A phenylalanine on one strand of Elongin-B, the target, sits amid a site that also takes in a hydrophobic stretch of helix and nearby loops. The binder is an antibody Fv. All structures and binding effects here are computed, not measured.

Target: NTSQDVFLMIRRHKTTIFTDAKESSTVYELKRIVEGILKRPPEEQRLYKDDQLLEDTKTLGDCGFTSQTARPQAPATVGLALRTA

Starting design: VH: EVQLVQSGAEVKKPGESLNISCKASGYTFTDYWIAWVRQLPGKGLEWMGIIDPEDSDTRYSPSFQGQVTISADKSISTAYLQWRSLKASDSAVYYCARDEGPFWSFDLWGRGTLVTVSS VL: QSVLTQPPSVSGAPGQRVTISCAGSSSNSGRYLGIYWYQQLPGTAPKLLIYGFAFRPSGVPDRFSGSKSGTSASLAITGLQAEDEADYYCQSLLLGDDAQLVFGTGTKVTVL

The two are predicted to dock like this:
């Protein structure tokens, strides 16, 4: 496996989810992790890097998350918003 | 000043019910989840379950599903752990802990409630 | 059930470095999210030492450090002191059908 790990902090209001993932993982796969914890399906989730909405089919690497900038000591932040169910 | 105050030690017999409490002070109770953790004599920590006091969303460890009830009363900033029928194997220290959550880090712990169940 | 395996004990002399491993099952189909470490001094409640992957809460000395690689994690204590004699537990979140918090089996640190 040539894909590197990225270390993420997914944040919403009073929620913080720490997860590592491969750079080759998709945004949709990240939404499935959130679903497992918060019980909200991916279609109710919006994920952001800074103010930029992330597209489900993009890889984390395509979104700018790299193993060099998303490290265990300094995880990258992913914003989370939830739609009304 | 920020603290979780647990109810006092309990001595019970098998088959009796029990409700132990965990009262939060110094912070907004509904902003954090509350977890319950068991520690059997001389053993490690075991997660029992957690509750979001805001809406009572409750999640149990499979090992404790159906064994206990976790609840919260947000009007008095208190979480509860309840047994319908105690067993001698329930003798342990029970901790409540604030979960920065959900499911992640327990940054504030109560002092524990010792429960002794013996004939 | 799922287990995070730790050595039962480690020991070191004052001033030395000790490490405590925390390993998830390689056969587990679930996924371990994050890593957390707790110190439990004798007769007291556990105290958070490390959260996320490597963050220390305010008040925790920087001689405590955490790391994670794959399903394995470790806690390092440098400059070992007598007051570090305690039990240490790792914790993670196992994501399968439902999320489960999992504590490690615990490690007793002895200061020689």
């Amino acid at each position: 496996n040539t894909s590197q790990d990225v270390f993420l902090m997914i944040r919403r209001h009073k929620t913080t989810i720490f997860t590592d993932a491969k750079e080759s993982s998709t945004v949709y796969e990240l939404k499935r992790i959130v679903e497992g914890i918060l019980k909200r399906p991916p279609e109710e989730q919006r994920l952001y890097k800074d103010d930029q909405l992330l597209e489900d089919t993009k890889t984390l690497g395509d979104c700018g998350f790299t193993s060099q900038t998303a490290r265990p000591q300094a995880p990258a932040t992913v914003g989370l918003a939830l739609r009304t169910a | 000043e920020v603290q979780l105050v647990q109810s006092g030690a309990e001595v019970k017999k098998p088959g009796e019910s029990l409700n132990i409490s965990c009262k939060a002070s110094g912070y907004t109770f509904t902003d954090y989840w509350i977890a319950w953790v068991r520690q059997l004599p001389g053993k490690g920590l075991e997660w029992m379950g957690i509750i979001d006091p805001e809406d009572s969303d409750t999640r149990y460890s499979p090992s404790f599903q159906g064994q206990v009830t976790i609840s919260a009363d947000k009007s008095i900033s208190t979480a509860y752990l309840q047994w319908r029928s105690l067993k001698a194997s329930d003798s342990a220290v029970y901790y409540c802990a604030r979960d920065e959550g959900p499911f992640w880090s327990f940054d504030l712990w109560g002092r524990g409630t010792l429960v002794t169940v013996s004939s | 059930q799922s287990v995070l395996t730790q050595p039962p004990s480690v020991s070191g002399a004052p001033g030395q470095r000790v490490t405590i491993s925390c390993a998830g099952s390689s056969s587990n189909s679930g996924r371990y999210l994050g890593i957390y470490w707790y110190q439990q001094l004798p007769g007291t409640a556990p105290k958070l030492l490390i959260y996320g992957f490597a963050f220390r809460p305010s008040g925790v000395p920087d001689r405590f450090s955490g790391s994670k690689s794959g399903t394995s994690a470790s806690l390092a204590i440098t400059g070992l002191q007598a007051e570090d004699e305690a039990d240490y537990y790792c914790q993670s979140l196992l994501l399968g059908d439902d999320a489960q918090l999992v504590f490690g089996t615990g490690t007793k640190v002895t200061v020689l």

Binder residues carry H: (heavy) or L: (light) and are numbered sequentially along each chain; target residues have no prefix. Each candidate is made from, and compared with, the current lead, initially the starting design.

## Candidate 1

Q: Characterise the binding outcome of H:tryptophan 104 to glutamate with L:phenylalanine 53 to tyrosine.

A: Predicted binding improves, and both mutations are kept. In CDR-L2, the tyrosine retains most of the old ring's packing and adds hydrogen bonds to Asp20, plausibly through its hydroxyl. In CDR-H3, H:Glu104 stays against Thr16 and trades Ile17 for Phe18. Either change could be responsible.

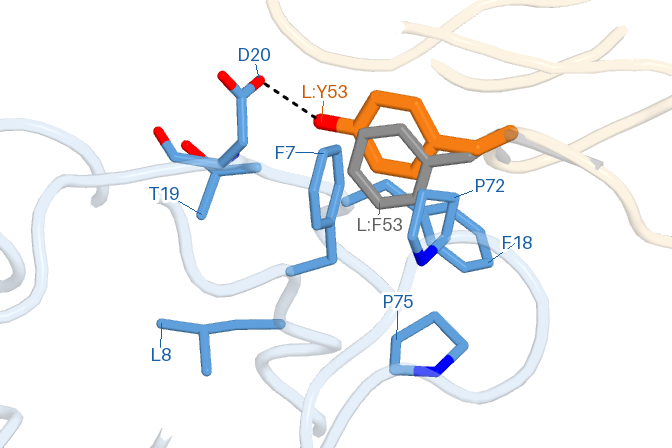
L:phenylalanine 53 (gray) to tyrosine (orange), with target residues including Phe7, Phe18 and Asp20 in blue. In every panel, a dashed line is a polar contact in that particular model; the description keeps to bonds found in a majority of the models.

## Candidate 2

Q: How do H:aspartate 99 to serine, L:tyrosine 32 to phenylalanine and L:phenylalanine 55 to lysine affect recognition?

A: Predicted recognition improves, making this the current lead. L:Lys55 in CDR-L2 leaves Met9 and Phe18 for Gln73 while keeping Pro75; the other two positions make little or no contact. Elsewhere, H:Asp52 and H:Glu54 gain salt bridges to Lys14. No single mutation can be credited.

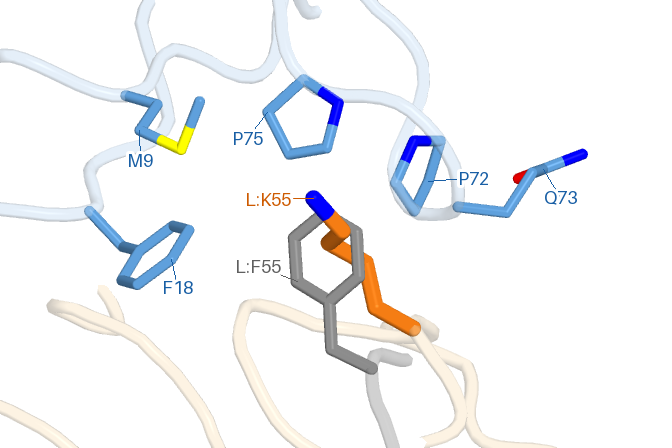
L:phenylalanine 55 to lysine, with Phe18, Gln73 and Pro75.

## Candidate 3

Q: Does H:phenylalanine 103 to isoleucine with L:glycine 34 to methionine tighten the hold?

A: Seemingly not; the modelled grip loosens greatly, so both are dropped. Isoleucine loses the CDR-H3 ring's packing against Thr15, Ile37 and Leu38. In CDR-L1, methionine adds packing but forfeits glycine's backbone hydrogen bond with Phe18.

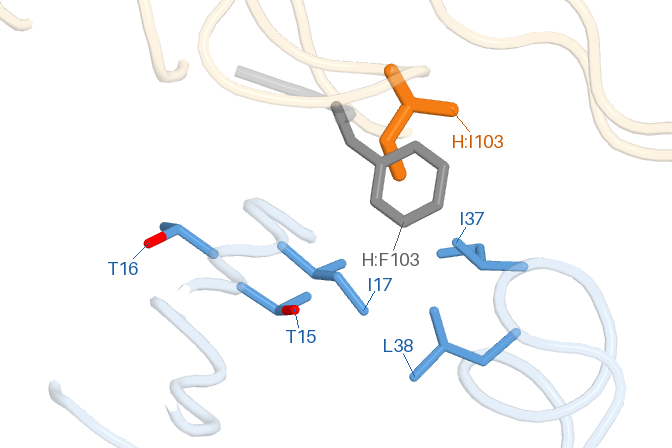
H:phenylalanine 103 to isoleucine, with Thr15, Ile37 and Leu38.

## Candidate 4

Q: Characterise the outcome of H:glycine 101 to tyrosine with L:glycine 52 to phenylalanine.

A: Predicted binding is badly impaired, and the current lead stays. Both rings add contacts where the glycines had hardly any, but the binder shifts and loses its Lys14 salt bridges. The original fit may lack room for them.

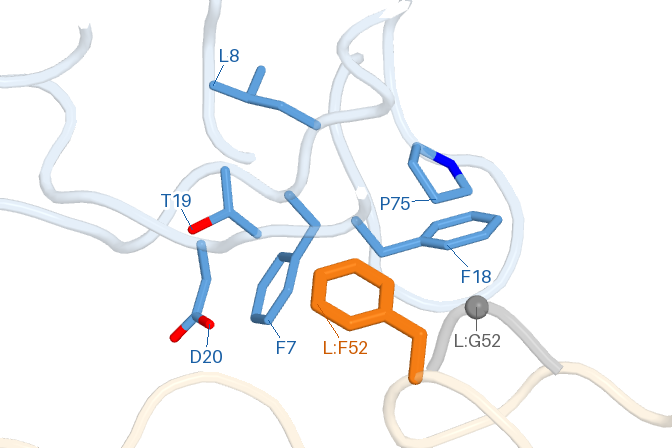
L:glycine 52 to phenylalanine, with Phe7, Phe18 and Pro75.

## Candidate 5

Q: What do H:phenylalanine 103 to leucine and L:tyrosine 53 to asparagine do to recognition?

A: Predicted recognition suffers greatly; neither is kept. Leucine only grazes Ile37, and asparagine only Phe7. Both rings' packing is gone, along with tyrosine's hydrogen bonds to the Thr19 and Asp20 backbone.

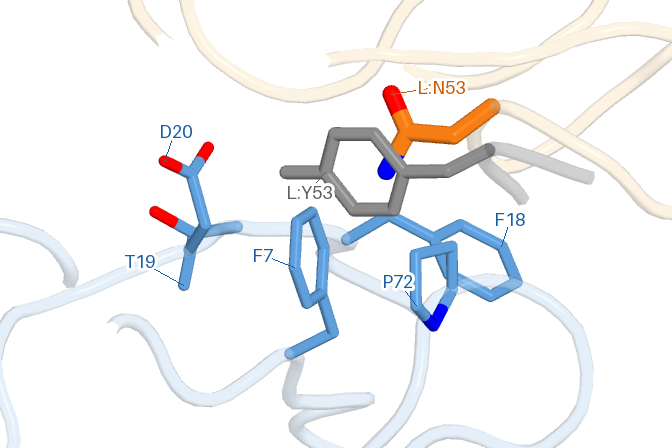
L:tyrosine 53 to asparagine, with Phe7, Thr19 and Asp20.

## Candidate 6

Q: Does L:glutamine 100 to arginine give a tighter hold?

A: Seemingly not; the modelled grip stays similar, and the current lead stands. Neither side chain at this CDR-L3 position steadily touches the target.

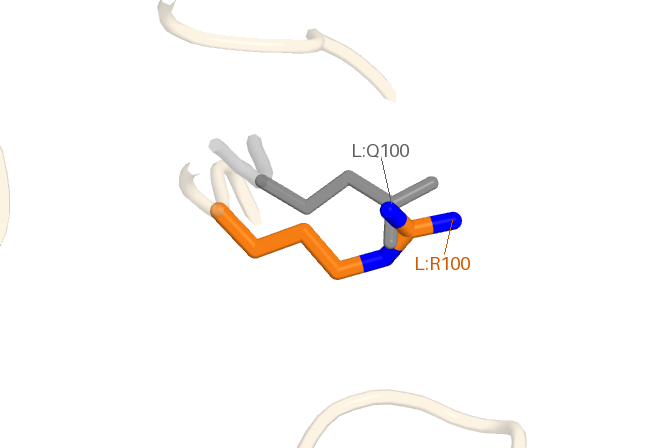
L:glutamine 100 to arginine, with no target residue close enough to draw.

## Candidate 7

Q: Characterise binding after H:aspartate 52 to asparagine, H:phenylalanine 103 to valine and L:glycine 34 to glutamate.

A: Predicted binding is severely impaired, so all are discarded. The original residues supply a Lys14 salt bridge, helix packing and a Phe18 backbone bond, respectively. The new complex cannot be modelled reliably, leaving the cause unresolved.

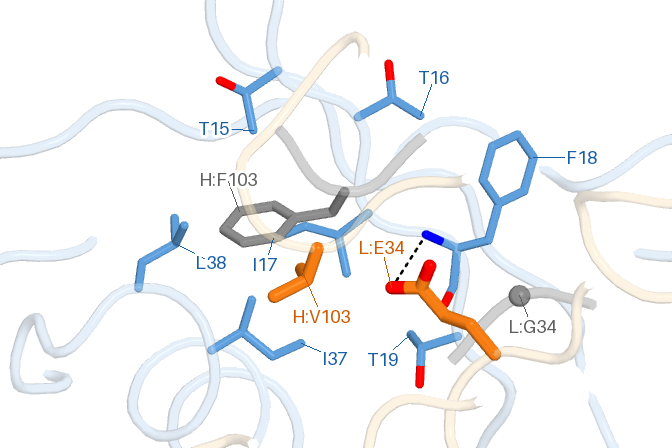
H:phenylalanine 103 to valine and L:glycine 34 to glutamate, with Phe18 and Ile37.

## Candidate 8

Q: Could you explain how L:proline 57 to alanine affects recognition?

A: Predicted recognition looks essentially the same, and proline stays. This CDR-L2 position has no lasting target contact before or after.

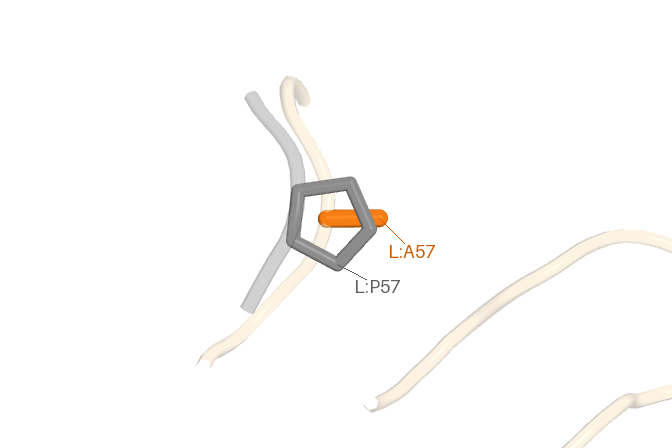
L:proline 57 to alanine, with no target residue near enough to show.

## Candidate 9

Q: Do L:tyrosine 36 to leucine and L:tyrosine 53 to isoleucine strengthen the hold?

A: Seemingly not; the computed grip loosens sharply, and both tyrosines stay. L:Leu36 loses Phe18, while L:Ile53 keeps only Phe7. Shorter aliphatic side chains probably cannot match the rings' reach.

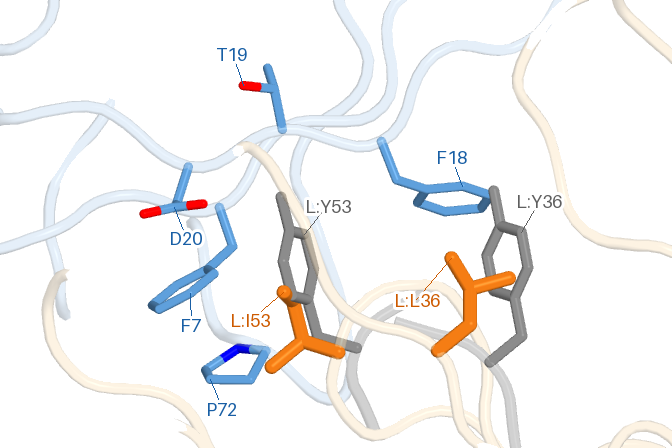
L:tyrosine 36 to leucine and L:tyrosine 53 to isoleucine, with Phe7 and Phe18.

## Candidate 10

Q: Characterise the binding outcome of L:leucine 33 to glutamate.

A: Predicted binding is greatly impaired, so leucine remains. This CDR-L1 leucine rests against Thr19 and Ile37. Glutamate hydrogen-bonds to Thr19 but loses Ile37 and brings negative charge near Asp20, suggesting both lost hydrophobic contact and repulsion.

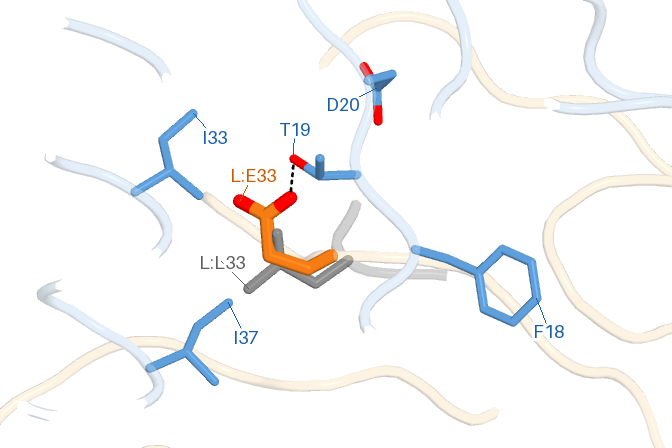
L:leucine 33 to glutamate, with Thr19, Asp20 and Ile37.

## Candidate 11

Q: How does recognition respond to L:tyrosine 36 to histidine, L:tyrosine 53 to lysine and L:alanine 54 to glutamate?

A: Predicted recognition suffers heavily; none is retained. The mutations replace two rings touching Phe18 and an alanine bonded to the Pro72 backbone. Without a dependable model, the new contacts are unknown.

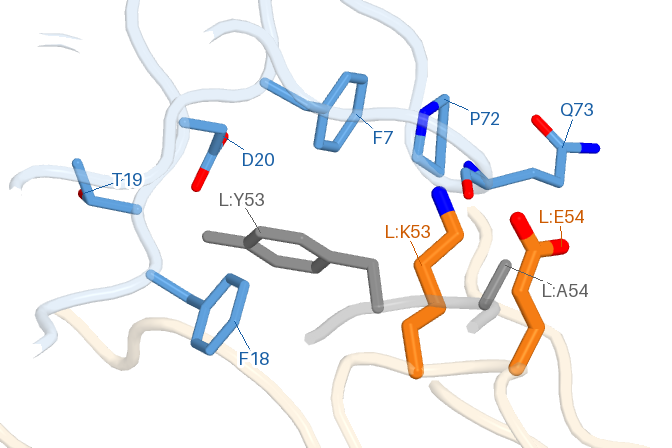
L:tyrosine 53 to lysine and L:alanine 54 to glutamate, with Phe18, Pro72 and Gln73.

## Candidate 12

Q: Does H:phenylalanine 103 to threonine with L:tyrosine 53 to isoleucine tighten the hold?

A: Seemingly not; the modelled grip is far looser, and the current lead stands. Threonine keeps only Ile37. Isoleucine touches Phe7 and Pro72 but loses Phe18 and the hydrogen bonds, which its side chain cannot form.

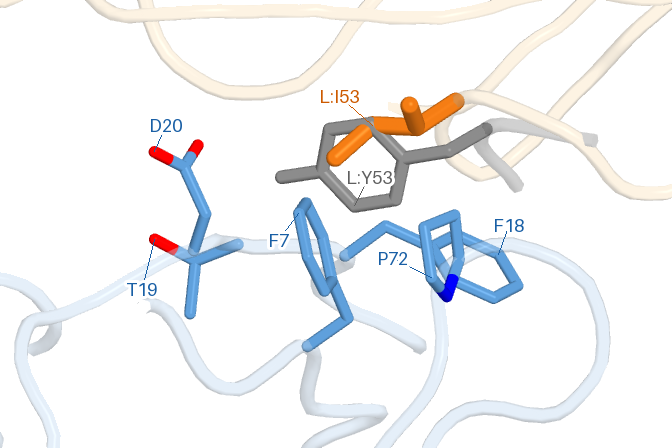
L:tyrosine 53 to isoleucine, with Phe7, Phe18 and Pro72.

## Candidate 13

Q: Characterise binding after H:aspartate 31 to tyrosine, H:phenylalanine 103 to methionine and L:arginine 31 to leucine.

A: Predicted binding is strongly impaired, and all are dropped. Methionine merely brushes Ile37, and leucine loses arginine's Asp20 backbone bond and Ile33 packing. H:Tyr31, like the aspartate, hardly reaches Lys14.

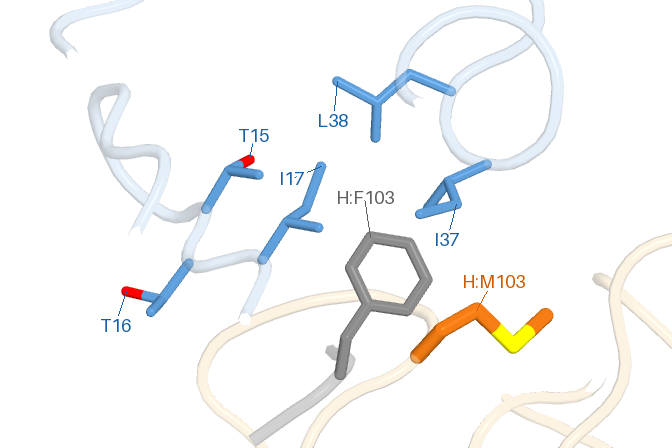
H:phenylalanine 103 to methionine, with Thr15, Ile37 and Leu38.

## Candidate 14

Q: Could you explain the effect of L:leucine 33 to valine on recognition?

A: Predicted recognition suffers greatly, so leucine stays. Valine, one carbon shorter, only skims Thr19 and Ile37. Together with the glutamate result, this suggests the position needs reach as well as hydrophobicity.

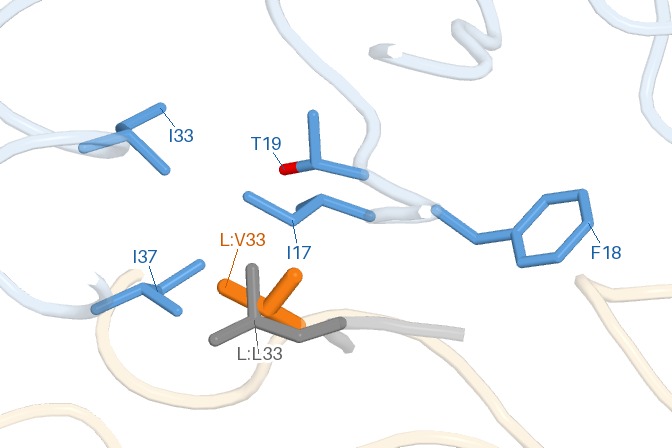
L:leucine 33 to valine, with Thr19 and Ile37.

## Candidate 15

Q: Do H:threonine 30 to isoleucine and H:aspartate 31 to glycine give a tighter hold?

A: Seemingly not; the computed grip stays similar, and neither is adopted. In CDR-H1, H:Ile30 keeps the hydrogen bond to Lys14, which uses the binder's backbone. Its neighbour's contact is marginal either way.

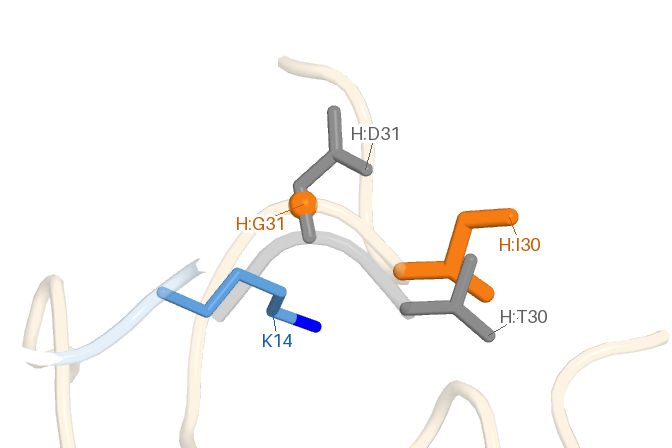
H:threonine 30 to isoleucine and H:aspartate 31 to glycine, with Lys14.

## Candidate 16

Q: Characterise binding after H:glutamate 104 to glutamine, L:leucine 33 to glycine and L:glycine 34 to tyrosine.

A: Predicted binding is severely impaired; the current lead remains. The original residues hydrogen-bond to Thr16 and Phe18 and lie against Thr19 and Ile37. This candidate's placement is too uncertain to show which contacts survive.

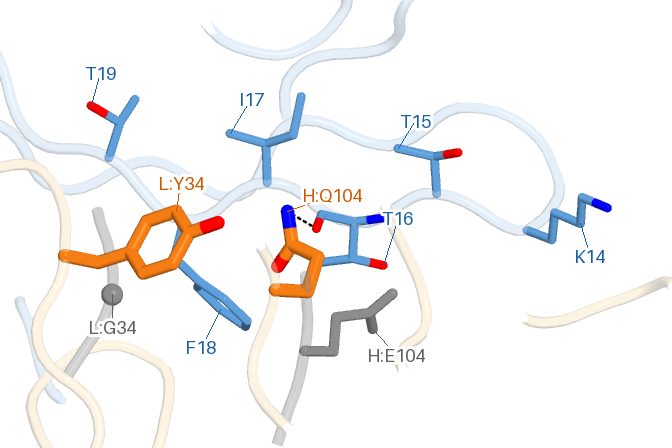
H:glutamate 104 to glutamine and L:glycine 34 to tyrosine, with Thr16 and Phe18.

## Candidate 17

Q: How does L:tyrosine 53 to asparagine alone affect recognition?

A: Predicted recognition suffers greatly, and tyrosine stays. Its broad packing and bonds to the target backbone give way to a glancing contact with Phe7. This mutation is therefore damaging even without its partner from candidate 5.

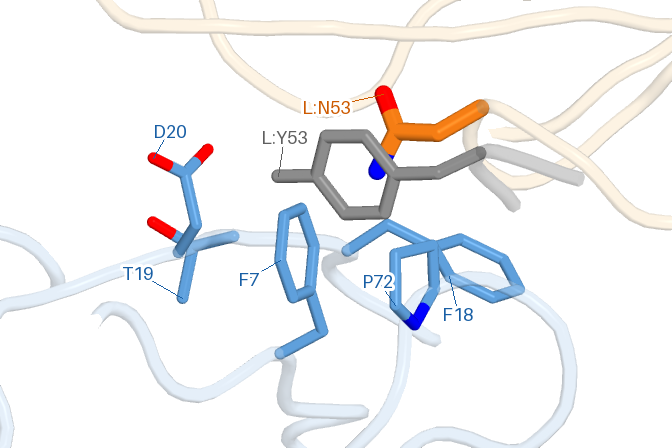
L:tyrosine 53 to asparagine, with Phe7, Phe18 and Asp20.

## Candidate 18

Q: Does H:tryptophan 33 to phenylalanine tighten the hold?

A: Seemingly yes; the modelled grip tightens, and the mutation is kept. The smaller CDR-H1 ring settles against Lys14, which tryptophan scarcely touches, perhaps fitting the lysine's hydrocarbon stem better. Elsewhere, L:Lys68 gains a salt bridge to Asp5, while H:Glu104 loses its Thr16 hydrogen bonds.

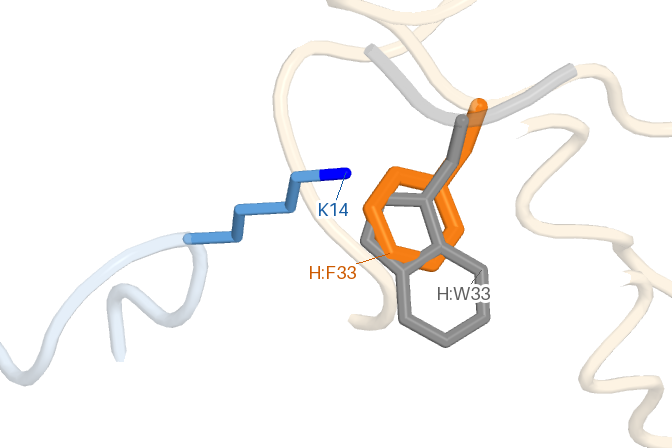
H:tryptophan 33 to phenylalanine, with Lys14.

## What the target wants

Candidate 18 is the best design overall. It also carries the mutations of candidates 1 and 2, and is predicted to bind far better than the start.

Final design: VH: EVQLVQSGAEVKKPGESLNISCKASGYTFTDYFIAWVRQLPGKGLEWMGIIDPEDSDTRYSPSFQGQVTISADKSISTAYLQWRSLKASDSAVYYCARSEGPFESFDLWGRGTLVTVSS VL: QSVLTQPPSVSGAPGQRVTISCAGSSSNSGRFLGIYWYQQLPGTAPKLLIYGYAKRPSGVPDRFSGSKSGTSASLAITGLQAEDEADYYCQSLLLGDDAQLVFGTGTKVTVL

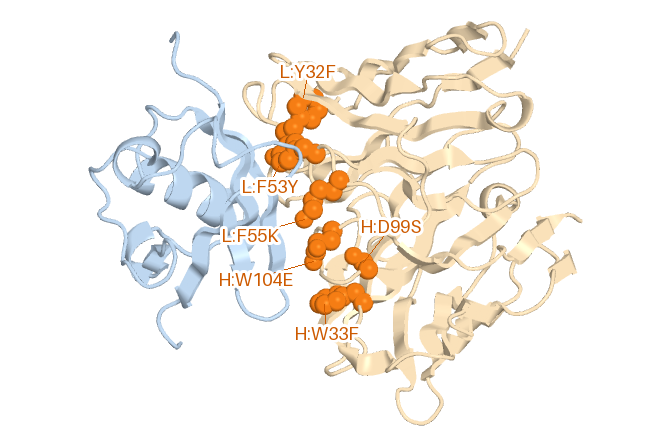
The final complex, with the target pale blue, the binder pale orange and side chains that differ from the start as orange spheres.

The predictions most clearly favor L:Tyr53, a hydrogen-bonding ring spanning Phe7, Phe18, Thr19 and Pro72; L:Leu33, a hydrophobic side chain long enough to reach Ile37; and H:Phe33 against Lys14. Single mutations support each.

They also appear to favor aromatic H:Phe103 against Ile37 and Leu38, with L:Gly34 bonding to the Phe18 backbone and L:Tyr36 packing on that residue, though these are changed only in combinations. Complementary charges complete the modelled interface: H:Asp52 meets Lys14, and L:Lys68 meets Asp5 and Asp20.

The predictions argue against replacing those rings with non-aromatic side chains, shortening L:Leu33 or making it acidic beside Asp20, and, less certainly, putting bulky residues in place of interface glycines.